Swapping side chains on a nanobody against an actinomycete hydrolase

The target is an AB hydrolase-1 domain-containing protein from Actinomycetes, possibly just one domain of it: MTDFESVWSDLQGVTFEQGYLTTAQGVRTRYLRAGEPDRPLLMLLHGSGGHAEAYVRNLAAHAEHFWTWAIDMLGHGYTDKPGHPLEIRHYVEHLMAVLCAIGAQRASISGESLGGWVAARAAV

The starting nanobody, numbered sequentially along its chain, is: QVQLQESGGGLVQPGGSLRLSCAASGSISSITLVGWYRQPPGKQREWVATIYSDGETEYADSVKGRFAISRDNAKNTVYLQMNDLKPEDTAVYYCNALSSSWFSWGQGTQVTVSS

Modelled complex:
Amino acid sequence: MTDFESVWSDLQGVTFEQGYLTTAQGVRTRYLRAGEPDRPLLMLLHGSGGHAEAYVRNLAAHAEHFWTWAIDMLGHGYTDKPGHPLEIRHYVEHLMAVLCAIGAQRASISGESLGGWVAARAAV
Amino acid sequence: QVQLQESGGGLVQPGGSLRLSCAASGSISSITLVGWYRQPPGKQREWVATIYSDGETEYADSVKGRFAISRDNAKNTVYLQMNDLKPEDTAVYYCNALSSSWFSWGQGTQVTVSS
């Protein structure tokens, strides 16, 4: 398990935990999460130019059934920003590294715009 | 749900070879990437190799030139060919896969390199 820093927060009337994890490649990644760790993991991916707060209301809605995570994708929000141009493959590699760092046996994934593009890259 | 099952592990002498398989219960042509990872005794799981749906591959520096990842879409299987094995390659080897809607690990297969 990677090193985690977390704190509980309340934004738009929704209670969630926010924190950081560091992937095996050293990428410090900001996350929001809600729900119980013993529930199936659901990962929410924001669109281009966005950040994890775009999903705050979705965190609450899913938390009853899922251990729900939203991350700032590579180069977005409070996640590390590499000094080179990013291609879809870099976002996919980062997502894989985050999922590996969480350690869950499996996860469901849902995304919008760029996040949906990252997920769609999986299908091509 | 696509499930992943590793096979092909075992005991091998230094300098020997093994081929690991990661068999998927569904089509791998829709999977963005399949990765191989390993967990040496007493250490954290570390990345070994990745193959993308378009056939592109990447390798950790420690295995470049010795390991080759490949895929067979007809058999829904990804392979890791491991050559010139060394004692430091001893680990439980895991595959995982990422698709547009899911991520999953396999159960692992033990590789032991010992004289």

All structures and changes in binding here come from a prediction model and its scoring of the interface, with nothing measured in a lab.

We begin with two swaps in the nanobody's CDR3, S99G and F103Y, and predicted affinity decreases. F103 lies against M96, L99 and C100 of a target helix, while its backbone hydrogen-bonds to A107 in a target strand. Tyrosine keeps that bond but trades C100 for A107 in its packing, and glycine gives up the light contacts of S99. A hydroxyl may suit this greasy patch poorly, or glycine may loosen the loop. We keep neither.

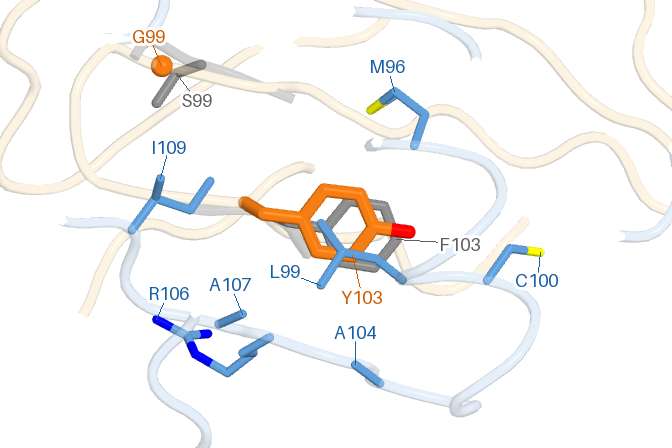
F103Y and S99G near the target's M96, L99, C100 and A107, with old side chains gray, new ones orange and target residues blue. The close-ups each come from a single predicted structure, whose polar contacts are dashed; some don't hold up in repeat predictions, and the text doesn't count them.

The next step pairs L33Y in CDR1 with S104Y in CDR3, giving a poorer predicted binder. Y33 retains leucine's contacts with the target's V92 and M96 and adds A122, while Y104 settles against the target's R106. However, the nanobody's N96 loses its packing on M96, so the larger rings may be displacing a useful neighbour.

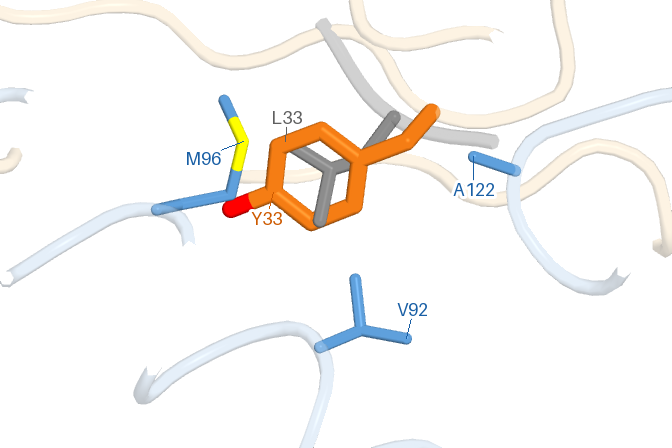
L33Y with the target's V92, M96 and A122.

With S100V alone, in CDR3, the modelled interaction gets weaker. Serine rests on the target's A119, whereas valine loses that contact and only grazes I109. A branched side chain may be awkward at this point in the loop.

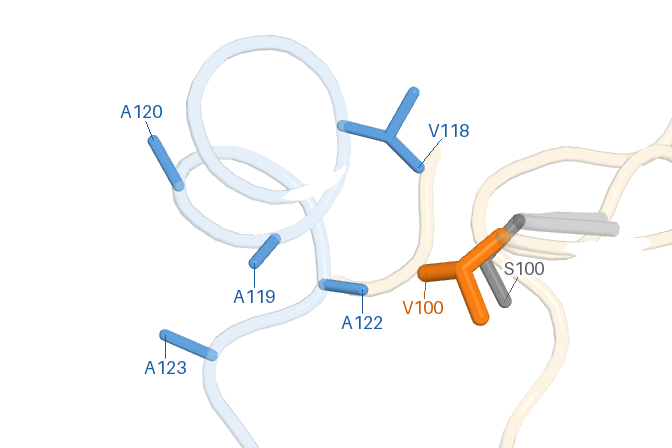
S100V beside the target's V118, A119 and A122.

Now we try D54T in CDR2 with L98R in CDR3, and the design is far less likely to bind, by the model. It has no reliable placement on the target, so we can only reason from the old contacts. D54 has no lasting partner, but L98 sits on the target's L95 and M96. Putting a charge among those hydrophobic side chains is the likelier culprit.

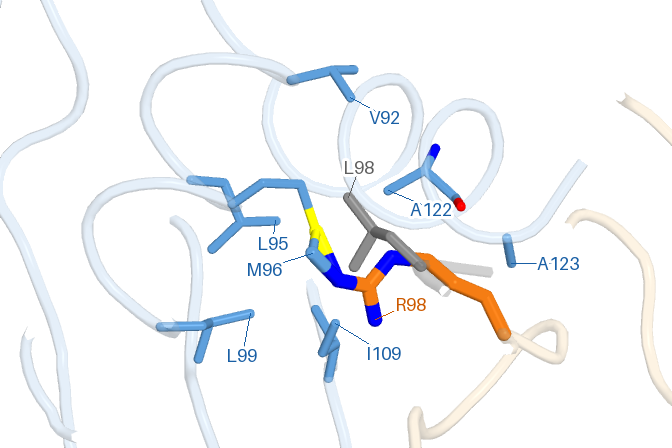
L98R among the target's V92, L95, M96 and L99.

Then comes S53G in CDR2, and predicted affinity increases. Serine hydrogen-bonds to the backbone of the target's V124, while glycine merely brushes A122. Losing a bond hardly explains a gain, although glycine might let the loop settle more comfortably. This becomes our working design.

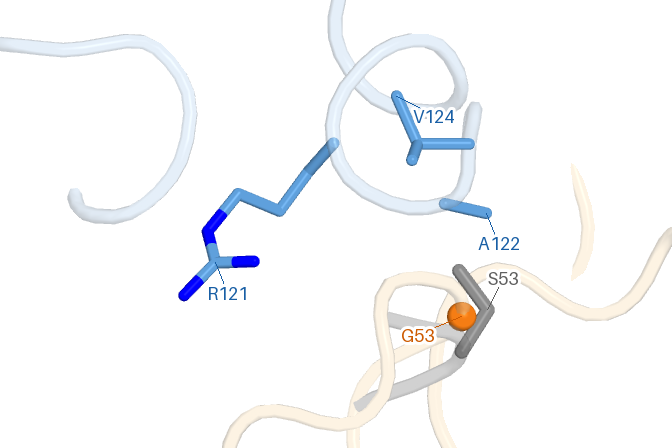
S53G near the target's R121, A122 and V124.

On that background, L98A and S101D, both in CDR3, make a much poorer predicted binder, with no dependable bound arrangement. Alanine removes most of the side chain that covers the target's L95 and M96. Aspartate adds a charge where the nanobody's backbone hydrogen-bonds to the target's I109. Either could do the damage, and we drop both.

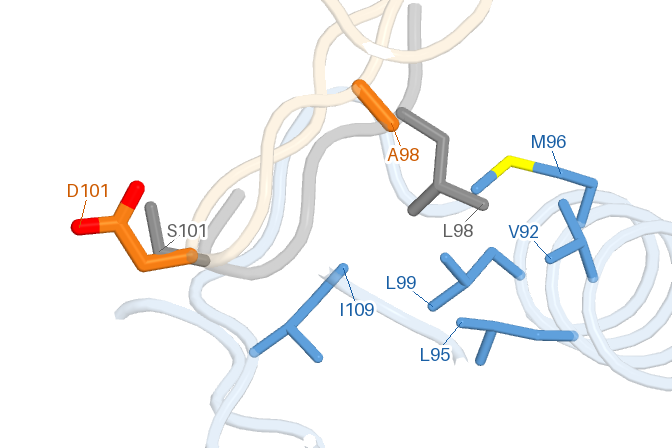
L98A and S101D with the target's L95, M96 and I109.

We turn to CDR1 with S30D and T32L, and the modelled interaction gets stronger. Position 30 makes no sustained contact with either side chain. T32 at this stage packs on the target's V92, and leucine reaches both V92 and V118. Wider hydrophobic coverage is a plausible reason, even though the framework's Y37 leaves the target's C100. Both swaps join the working design.

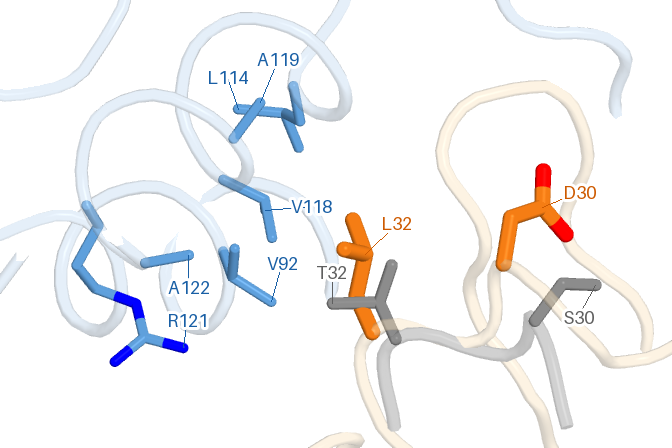
T32L and S30D, with target residues including V92 and V118.

Back in CDR3, S100G with S104T leaves predicted affinity about the same. Both positions only skim the target before and after, 100 near I109 and 104 near Q105 and R106. Small residues seem adequate at these edges, and the working design stays as it is.

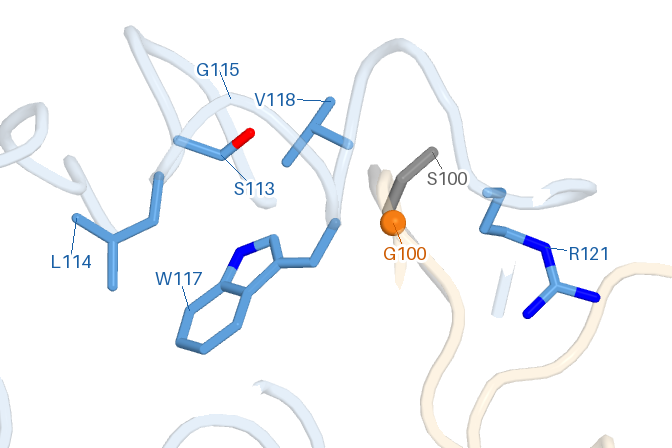
S100G near the target's L114, G115 and V118.

The combination of S100I and F103L is far inferior by the score, and the model cannot place it with confidence. Leucine removes the ring that spans the target's M96, L99, R106 and A107. Isoleucine puts a branched group where valine has already fared poorly. Both are reasonable suspects, and this step cannot separate them.

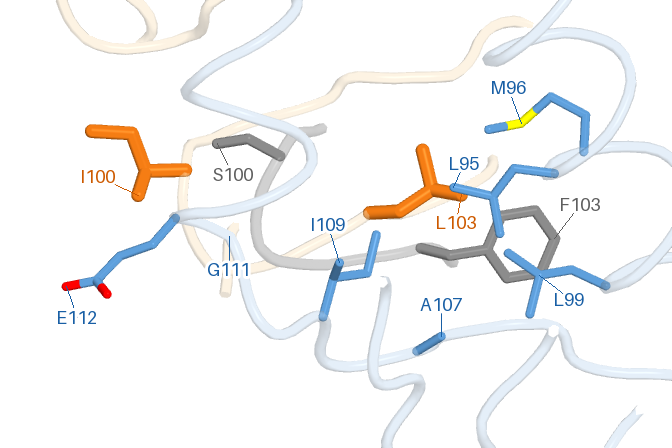
F103L and S100I with the target's M96, L99, A107 and I109.

Shortening an acid in CDR2, E56D, leaves the modelled interaction essentially unchanged. In the working design E56 has no steady partner, whereas D56 packs against the target's R89 and forms a salt bridge with it. Such a pair may earn little because both charges are already well served by water. We stay with glutamate.

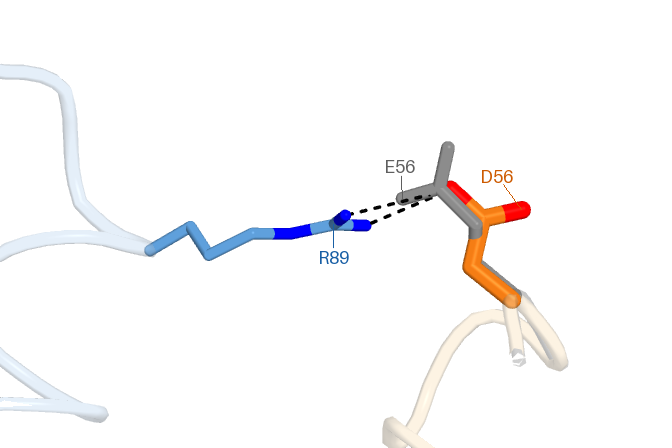
E56D and the target's R89.

Next is L32I, in CDR1, and the design is less likely to bind, by the model. Both isomers touch the target's V92 and V118, so the contacts do not explain the difference. Isoleucine branches nearer the backbone, as the original threonine does, and that shape may fit less well.

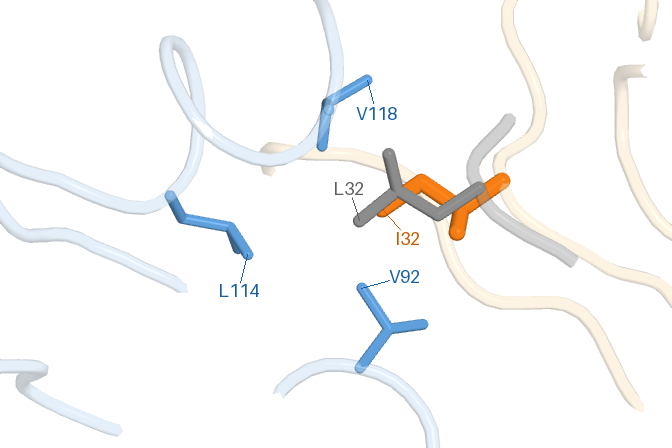
L32I with the target's V92, L114 and V118.

Restoring two starting serines, D30S and G53S, gives a comparable predicted binder. Position 30 still has no steady contact, S53 just brushes the target's A122, and the nanobody's Y37 returns to C100. This points to L32 as the useful part of the earlier CDR1 pair, and suggests that glycine at 53 matters little once leucine is present. The working design keeps D30 and G53.

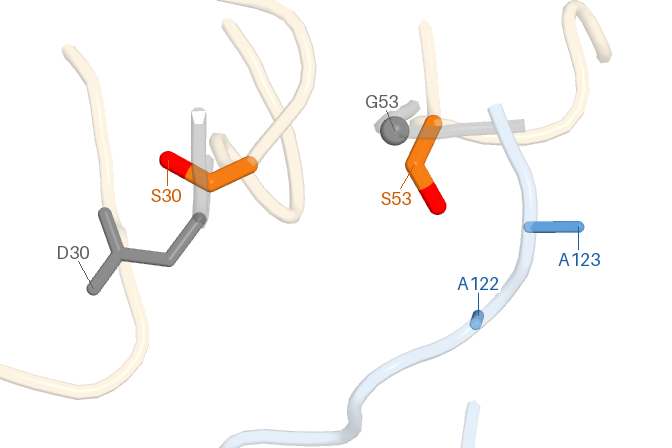
G53S and D30S, with the target's A122 and A123.

With L33F in CDR1 and E58R in CDR2, predicted affinity holds about level. Phenylalanine covers the target's V92 and M96 as leucine does, though the nanobody's N96 again loses M96. E58 forms a salt bridge with the target's R89 but lies close to the like charge of E93. Arginine gives up that bridge and sits near R89, exchanging one repulsion for another. Neither swap is kept.

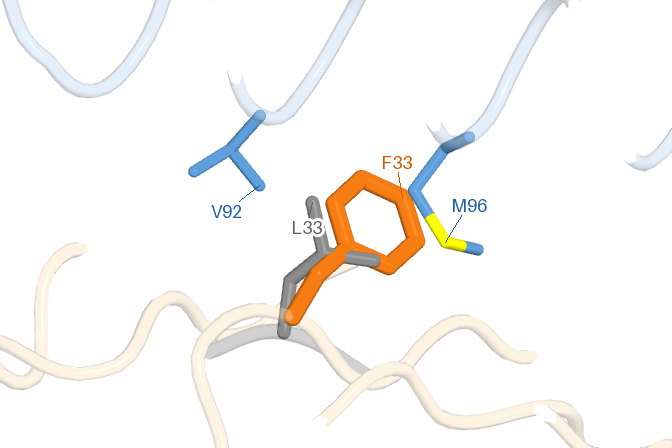
L33F against the target's V92 and M96.

We then try E58K with S101R in CDR3, and the result is superior by the score. K58 forms a salt bridge with the target's E93, turning a repulsive neighbour into a partner, which arginine did not do in the previous step. R101 preserves serine's backbone hydrogen bond to the target's I109 and adds no new contact, while the nanobody's L32 slips off V118. The charge pairing is the more evident explanation, but the swaps arrive together, and both enter the working design.

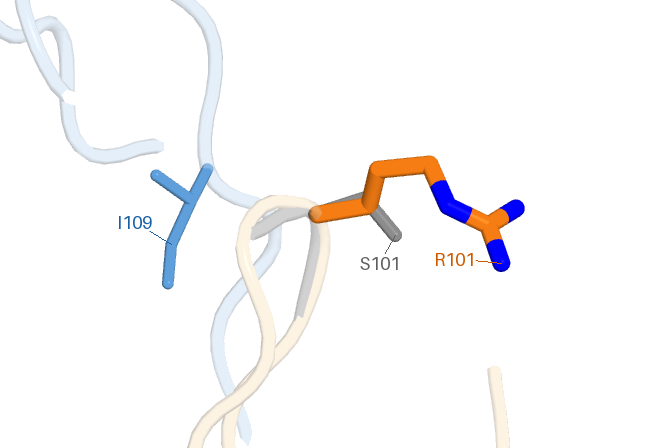
S101R beside the target's I109.

Removing a side chain at the base of CDR3, N96G, makes the modelled interaction weaker. The nanobody's N96 packs on the target's M96, which glycine scarcely reaches. The framework's Y37 picks up a contact with that methionine, apparently without making up the loss. Asparagine stays.

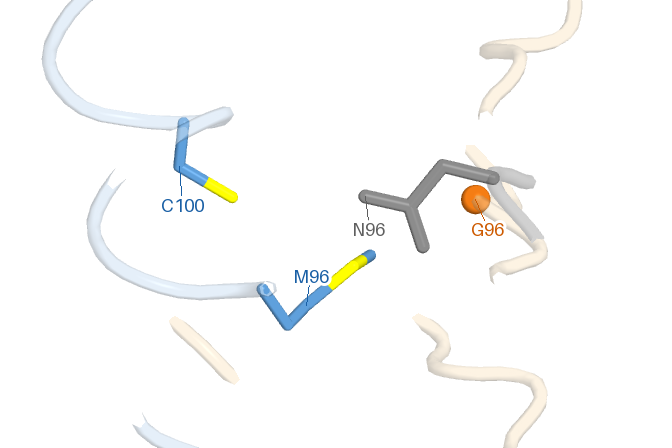
N96G with the target's M96 and C100.

With L98Y alone, in CDR3, predicted affinity decreases sharply, and no convincing complex emerges. Leucine's place on the target's L95 and M96 may be too tight for a large ring with a polar tip. This swap isolates position 98, and it supports the suspicion that losing leucine also hurt the arginine and alanine variants.

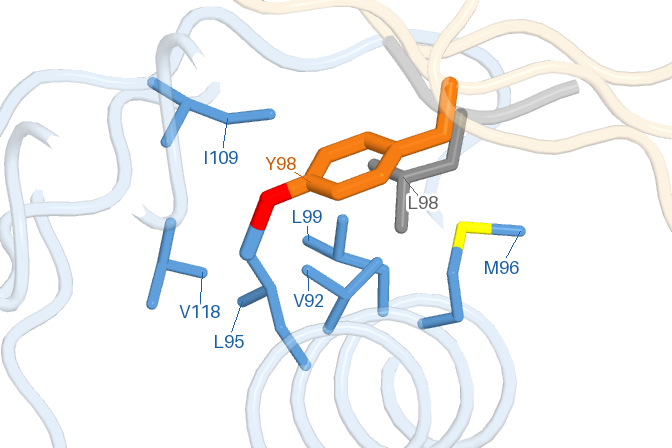
L98Y among the target's V92, L95, M96 and L99.

The best design overall carries S30D, T32L, S53G, E58K and S101R. It is a far better predicted binder than the start, with a confidently modelled interface, and its sequence is: QVQLQESGGGLVQPGGSLRLSCAASGSISDILLVGWYRQPPGKQREWVATIYGDGETKYADSVKGRFAISRDNAKNTVYLQMNDLKPEDTAVYYCNALSSRWFSWGQGTQVTVSS

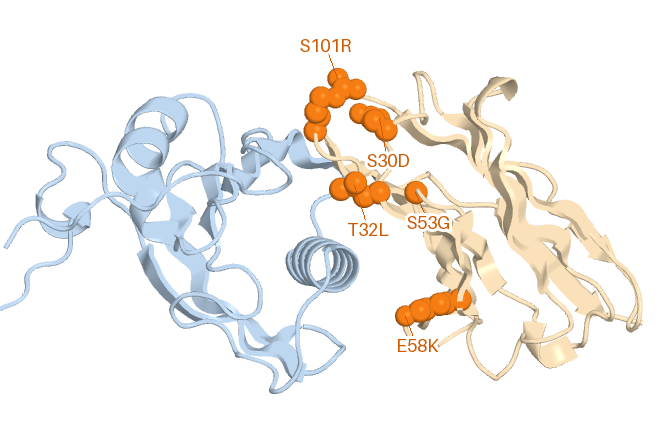
The whole final complex, with the target pale blue, the nanobody pale orange and side chains that differ from the start as orange spheres.

So what does this target want? The predictions favor close hydrophobic coverage of its helix at V92, L95, M96, L99 and C100. On the nanobody, that means leucine at 98 above all, leucine rather than isoleucine at 32, a nonpolar residue at 33, and the packing of N96, F103 and W105. The backbones of nanobody positions 101, 103 and 105 hydrogen-bond to the target's I109, A107 and Q105 throughout the retained designs. At the polar edge, the favored design meets the target's E93 with a hydrogen bond from Y52 and a salt bridge from K58, while an added bridge to R89 brings no evident gain.

The predictions argue against replacing L98, stripping position 96 to glycine, or putting a branched side chain at 100, where small residues suffice. Replacing F103 or placing an acid at 101 also looks risky, although those swaps appear only in pairs.